User: The target is ketol-acid reductoisomerase (NADP(+)) from Acidiphilium cryptum, specifically its N-terminal Rossmann domain.

Target sequence: MRVYYDSDADVNLIKAKKVAVVGYGSQGHAHALNLKESGVKELVVALRKGSAAVAKAEAAGLRVMTPEEAAAWADVVMILTPDEGQGDLYRDSLAANLKPGAAIAFAHGLNIHFNLIEPRADIDVFMIAPKGPGHTVRSEYQRGGGVPCLVAVAQNPSGNALDIALSYASAIGGGRAGIIET

Starting minibinder: DDDDDDEYYEEIADEFLEDFERIADRLRRRGERMSERDEREVLRIARPFFSRHGATDIYERFKERFERRFR

The two are predicted to dock like this:
């Protein structure tokens, strides 16, 4: 078992990426706001047109795209929609649009997601699971702390998936508490 | 209600135990073990989170269950 802290992560990796957060609920708002405040230069929230969450995301100063637009644009796509819809999201909106060598990420249940999703072979796939509710992930970050995160790499065609996952986890506050590789 | 918060932190503690059980099982299949140092690190990581959120009793039960499973 390896445990990582901010000193073990290169936050500049995720800061230089085009990052899309799909969904703006409990975890989604926490991830998006923490990433923005950590200095991710190009960040969007991906939401369907007409979603009630669009106004909330824009009022928070976040740029919004549709899932299809976000997939074609992003280097890293964090999927924070409800689990039962993630298979359809991937098949209908992400699979054809993801750039070669992009990454998709999940916040829990990596083996559950593989039962619902068969990712393209050229895509990095990893989990970053903060161990706390979204409001706590957000509030701990704002106080200069964080919640512990688990990370796992499921697919690594780039050879860099763990480094990117650690960078993301650090950017949402996990490196202040402990990032545990599973 | 305060009971809702306690239930939430109980669920987090249970998830931690399940995650570490899976890690321990994976290590055992490779002929490896979670080191005593790694076990102490886990407890050191978990304690401030629970205590800062008023869940110190939940942390103490997590610690007891963790030590029983991995000692």
């Amino acid at each position: 078992m390896r445990v990582y802290y901010d000193s073990d992560a290169d936050v500049n990796l995720i800061k230089a990426k085009k990052v899309a957060v799909v969904g703006y609920g409990s975890q989604g708002h926490a991830h998006a706001l923490n990433l923005k405040e950590s200095g991710v230069k190009e960040l969007v929230v991906a939401l369907r047109k007409g979603s009630a969450a669009v106004a909330k995301a824009e009022a928070a100063g976040l740029r919004v795209m549709t899932p299809e637009e976000a997939a074609a644009w992003a280097d890293v796509v964090m999927i924070l929609t409800p689990d039962e819809g993630q298979g359809d999201l991937y098949r209908d909106s992400l699979a054809a649009n993801l750039k070669p060598g992009a990454a998709i990420a999940f916040a829990h249940g990596l083996n559950i997601h593989f039962n619902l999703i068969e990712p393209r072979a050229d895509i990095d796939v990893f989990m970053i699971a903060p161990k706390g509710p979204g409001h706590t992930v957000r509030s701990e970050y704002q106080r200069g702390g964080g919640v512990p995160c688990l990370v796992a790499v499921a697919q690594n065609p780039s050879g860099n998936a763990l480094d990117i996952a650690l960078s993301y986890a650090s950017a949402i506050g996990g490196g202040r508490a402990g990032i545990i590789e599973t | 209600d305060d009971d809702d918060d306690d239930e939430y932190y109980e669920e987090i503690a249970d998830e931690f135990l399940e995650d570490f059980e899976r890690i321990a099982d994976r290590l055992r299949r490779r002929g490896e073990r979670m080191s005593e140092r790694d076990e102490r690190e886990v407890l050191r990581i978990a304690r401030p989170f629970f205590s800062r959120h008023g869940a110190t009793d939940i942390y103490e039960r997590f610690k007891e269950r963790f030590e029983r499973r991995f000692r």

All structures and binding effects here are computed and would need experiments to confirm them.

Binder R52, in helix 2, forms a salt bridge with target E140. What does R52P do?

Expert: It scores below the starting design, and no reliable pose emerges. Proline removes the charge that pairs with E140 and probably distorts the helix.

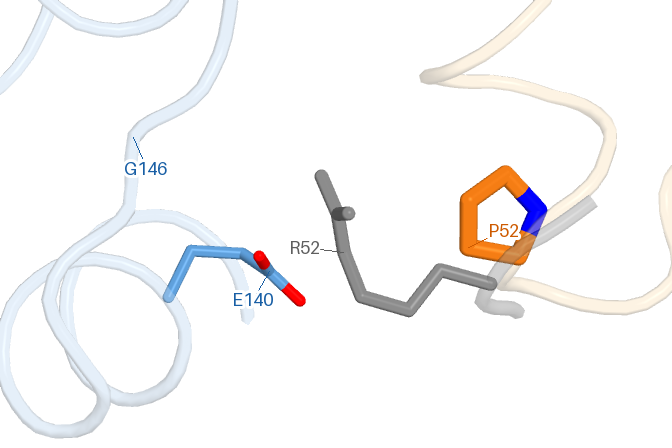
R52P beside target E140 and G146, with the old side chain gray, the new one orange and target residues blue. These views use one predicted model apiece and draw its polar contacts as dashes; the discussion ignores those that don't recur across predictions.

User: In helix 1, D19 forms a salt bridge with target K131 and rests against L150. What about D19K?

Expert: The predicted loss is large, and the binder's placement is uncertain. A long, positive side chain may crowd this spot and repel K131.

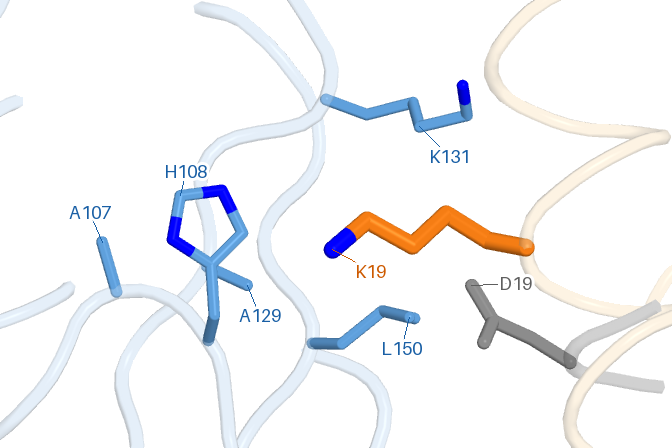
D19K near target K131 and L150.

User: What if I12L, R26P and M34Q come together? I12 grazes target K131, G132 and P133, R26 hydrogen-bonds to target T182's backbone, and loop residue M34 brushes target M1.

Expert: This mutant ranks far worse, with no dependable pose. Proline within helix 1 is a plausible cause, though no substitution is isolated.

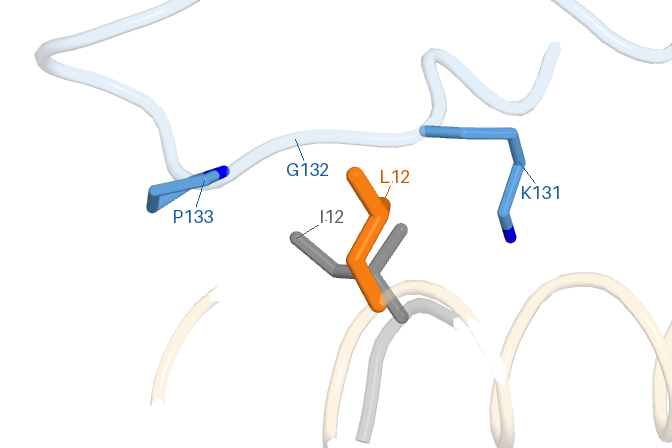
I12L beside target K131, G132 and P133.

User: I45, in helix 2, sits against target V3 and P148. How does I45N fare?

Expert: It is predicted to bind much worse. Its contacts are unresolved, but polar asparagine probably suits this hydrophobic patch poorly.

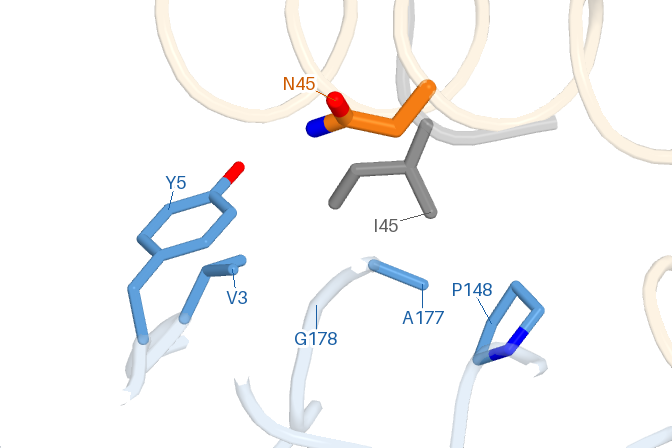
I45N overlaid on the earlier design's pose, near target V3 and P148.

User: And I12V with E15Q? I12 skims target K131 through P133, while E15 forms a salt bridge with K131.

Expert: The pair scores below the start and cannot be placed reliably. Reduced hydrophobic bulk or the lost charge could be responsible.

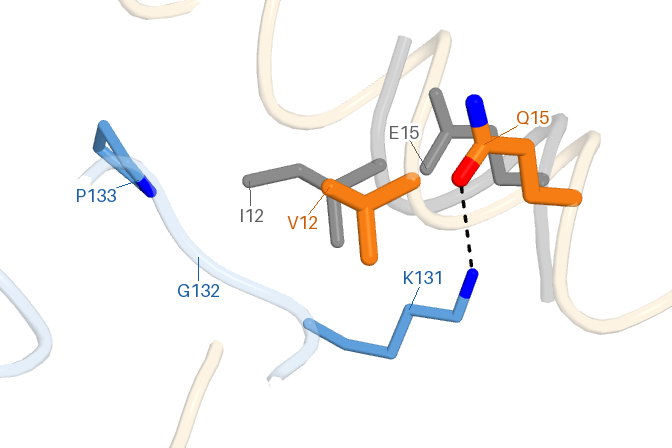
I12V and E15Q beside target K131, G132 and P133.

User: What about Y8F, F20K and I45L? Y8 touches target P133, F20 covers target M1 and I180, and I45 meets target V3 and P148.

Expert: They bring a large predicted loss and an uncertain pose. Lysine in F20's hydrophobic setting looks costly, but the other substitutions may contribute.

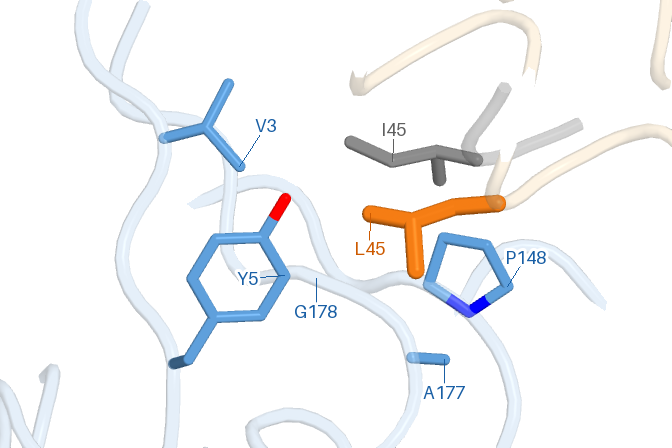
I45L among target V3, Y5 and P148.

User: How does D19Q do, replacing the aspartate next to target K131 and L150?

Expert: It ranks far worse, without a trustworthy pose. Like lysine, glutamine both lengthens the side chain and removes its negative charge, so either could matter.

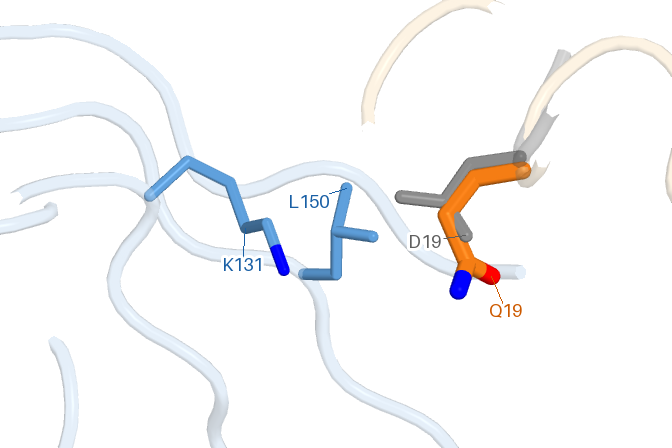
D19Q beside target K131 and L150.

User: Suppose Y9I accompanies I45L. Y9 lightly touches target T136, and I45 lies against target V3 and P148.

Expert: That mutant is predicted to bind worse, so the start remains the current lead. With the pose unresolved, contacts cannot explain why.

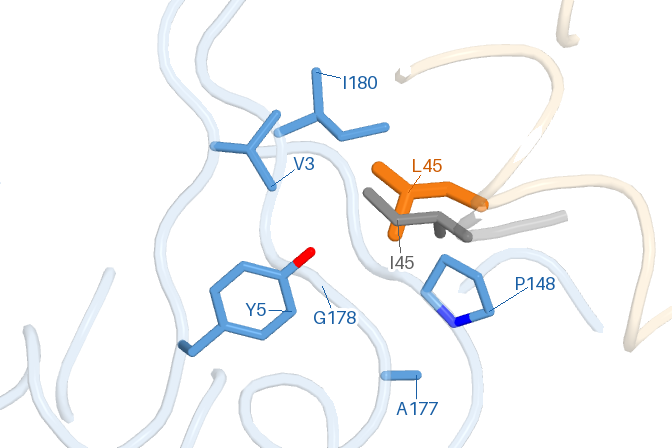
I45L near target V3, P148 and I180.

User: R44, in helix 2, hydrogen-bonds to target Y5. What happens with R44Q?

Expert: The ranking is about the same, and R44 stays. Q44 makes no lasting contact, and binder E41 also loses its hydrogen bond to Y5, suggesting these bonds contribute little.

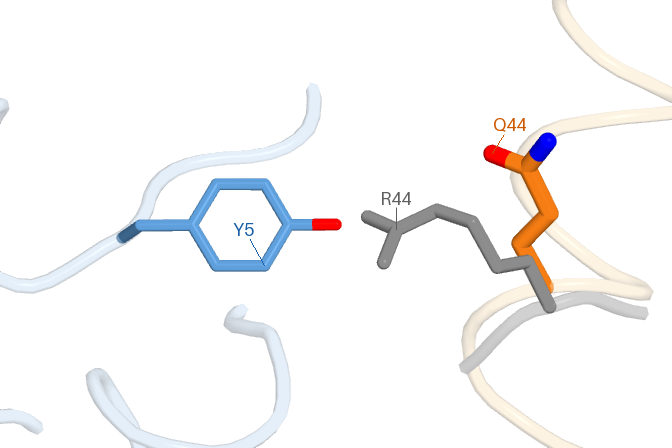
R44Q beside target Y5.

User: What about Y8D, P48R and F49W? Y8 touches target P133, P48 has no stable contact, and F49 lies against target T136, V147 and P148.

Expert: The modelled interface improves, making this the current lead. D8 has no stable contact, while R48 hydrogen-bonds to target A177's backbone. W49 keeps phenylalanine's partners, adds target E140 and hydrogen-bonds to target K131's backbone. Binder M34 also settles against target M1. Tryptophan's larger ring and hydrogen-bond donor may help, as may removing proline from helix 2, but the credit cannot be divided.

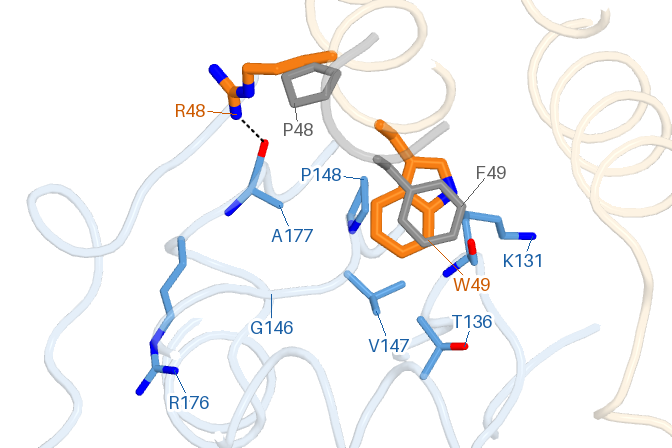
F49W and P48R near target K131, T136, P148 and A177.

User: And D1G, D5E and E15M? Binder D1 and D5 lack regular contacts, while E15 pairs with target K131.

Expert: The mutant scores level with the current lead and is not kept. M15 rests against K131, so packing may be able to replace this salt bridge.

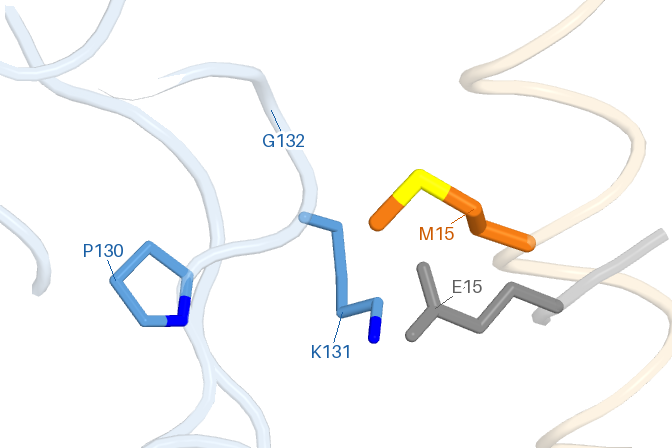
E15M beside target P130, K131 and G132.

User: How about F16L with I45V? F16 currently touches target K131, and I45 meets target V3, P148 and I180.

Expert: There is a predicted gain, and both substitutions carry forward. L16 still touches K131, while V45 sits against target P148 and G178. Smaller side chains may let the helices seat more comfortably, though either substitution could be responsible.

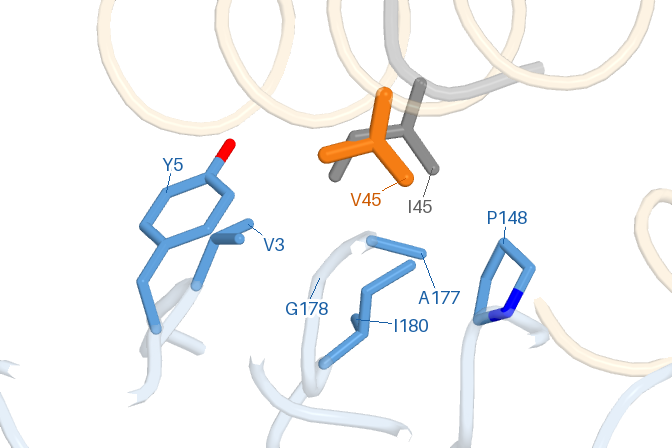
I45V among target V3, P148, G178 and I180.

User: In this lead, R48 no longer holds a steady target contact. What does R48F do?

Expert: It ranks worse. F48 has no steady partner either, so contacts do not explain the loss. An exposed position may simply favor a polar side chain.

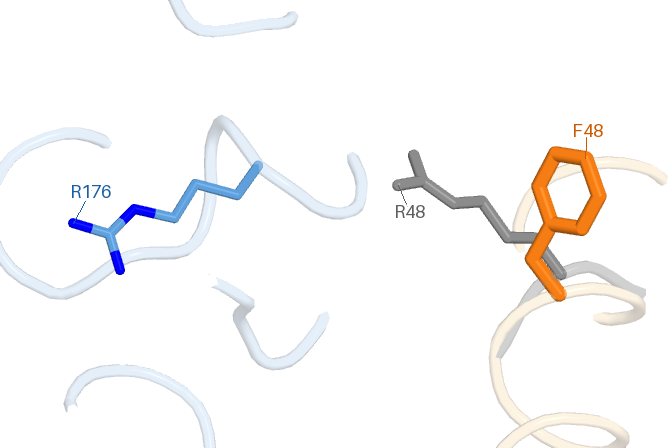
R48F near target R176.

User: What about L16F with V45L? L16 touches target K131, and V45 touches target P148 and G178.

Expert: The modelled interface deteriorates. Both positions keep their partners, with F16 adding target L150 and L45 adding target I180. The extra bulk may fit less well despite touching more of the target.

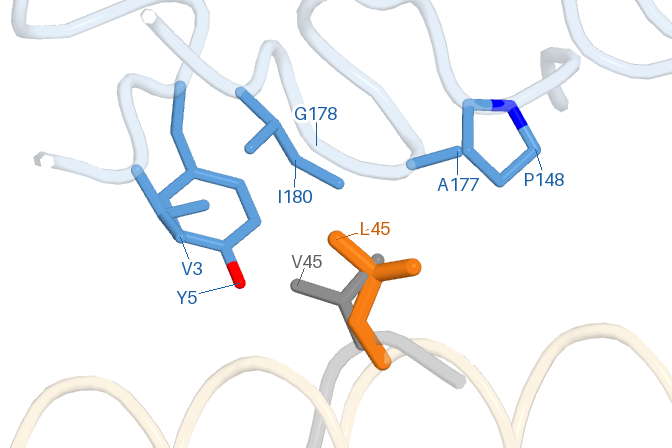
V45L among target P148, G178 and I180.

User: D19 still pairs with target K131 and leans on L150. How does D19S fare?

Expert: It scores far above the current lead and replaces it. S19 hydrogen-bonds to K131. Elsewhere, binder D8 gains hydrogen bonds to target H135 and T136 and nestles against H135, while E41 loses target V3 and Y5, and V45 loses target G178. Given the lysine and glutamine results on the starting design, shortness seems more important here than negative charge, perhaps letting helix 1 settle differently.

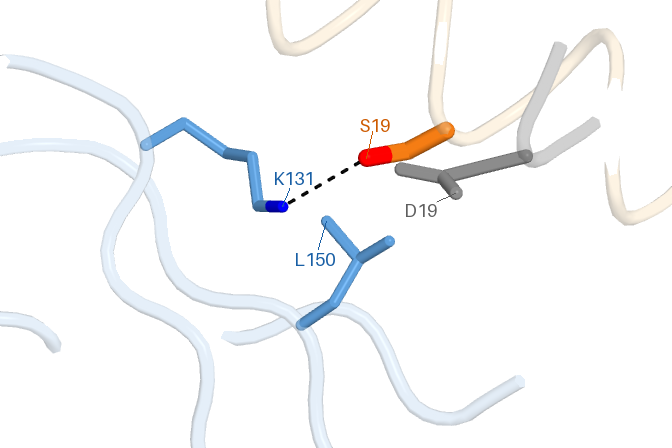
D19S beside target K131 and L150.

User: E15 now lies against target K131 and G132, hydrogen-bonding to G132's backbone. What about E15Q alone?

Expert: Predicted binding is essentially unchanged, so E15 stays. Glutamine makes the same contacts, suggesting that charge is dispensable here.

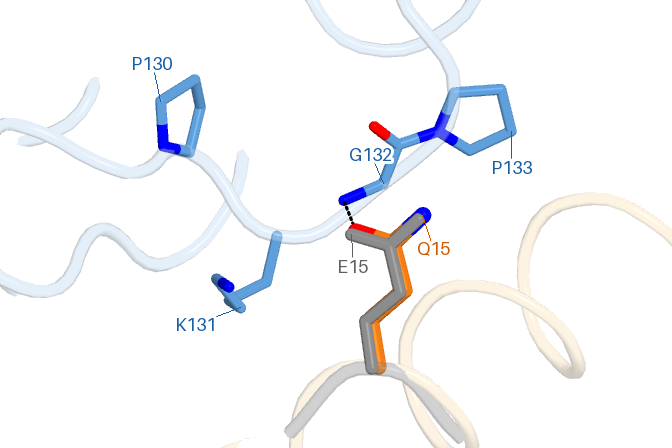
E15Q near target K131, G132 and P133.

User: And D8E, D38N and R48K? D8 touches and hydrogen-bonds to target H135 and T136, D38 meets target M1, and R48 grazes target Y5, R176 and A177.

Expert: This mutant scores far below the current lead. E8 only brushes H135 and T136, N38 retains M1, and K48 just grazes Y5. Glutamate may be too long to reproduce D8's hydrogen bonds, although its effect is not isolated.

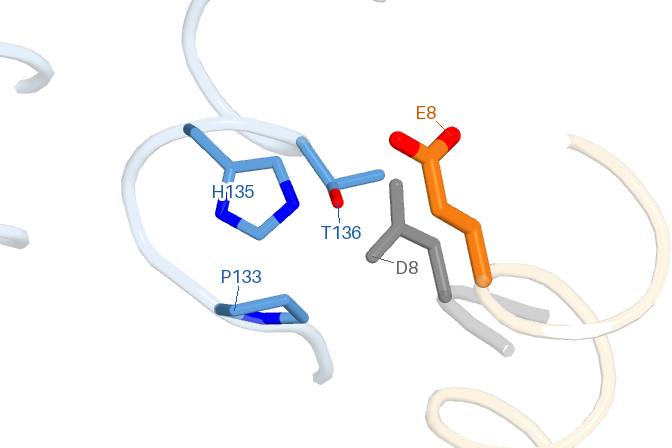
D8E beside target P133, H135 and T136.

User: What do D5L and R22A do? Neither of these helix 1 residues contacts the target consistently.

Expert: The mutant ranks about the same and is not kept. L5 and A22 also lack stable contacts, which probably explains the tolerance.

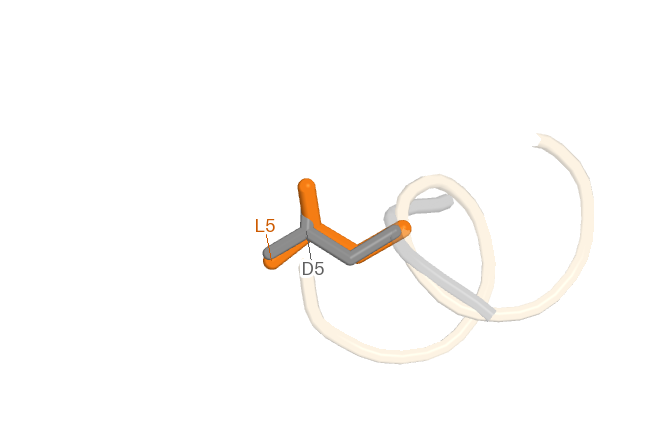
D5L, with no target residue close enough to draw.

User: Which design ranks best overall, and what does this target want from a binder?

Expert: The best carries Y8D, F16L, D19S, I45V, P48R and F49W. It is predicted to bind far better than the start, with a confidently modelled interface.

Its sequence: DDDDDDEDYEEIADELLESFERIADRLRRRGERMSERDEREVLRVARRWFSRHGATDIYERFKERFERRFR

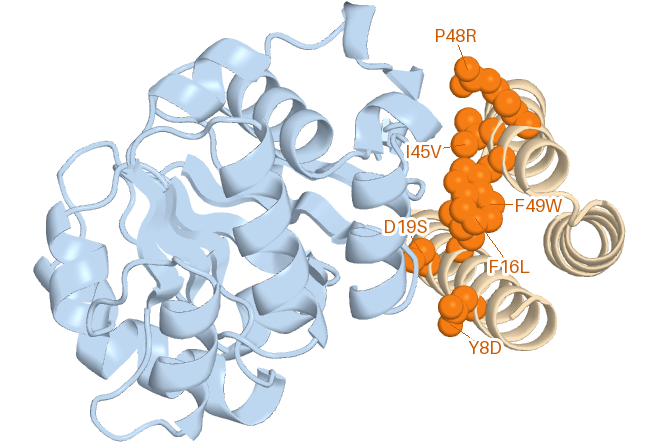
The final complex, with the target pale blue, the binder pale orange and side chains that differ from the start as orange spheres.

On binder helix 1, the predictions favor short polar side chains at two places: serine at 19, hydrogen-bonding to target K131, and aspartate at 8, bonding to target H135 and T136. Between them, binder E11, I12, E15 and L16 line target K131 through P133, and position 15 needs no charge. Hydrophobic F20 covers target M1, L150, I180 and T182, with binder I23 also meeting T182.

On helix 2, they favor compact valine at 45 against target V3 and I180, and tryptophan at 49 against target E140, P148 and A177, with a hydrogen bond to G146's backbone. Binder H53 bonds to target E140, while D38 and V42 cover target M1. Of the retained substitutions, only D19S shows its gain alone.

The predictions argue against long side chains at 19, asparagine at 45, phenylalanine at 48 and proline at 52. Less directly, the combined mutants caution against proline at 26, lysine at 20, glutamate at 8 and extra bulk at 16 and 45.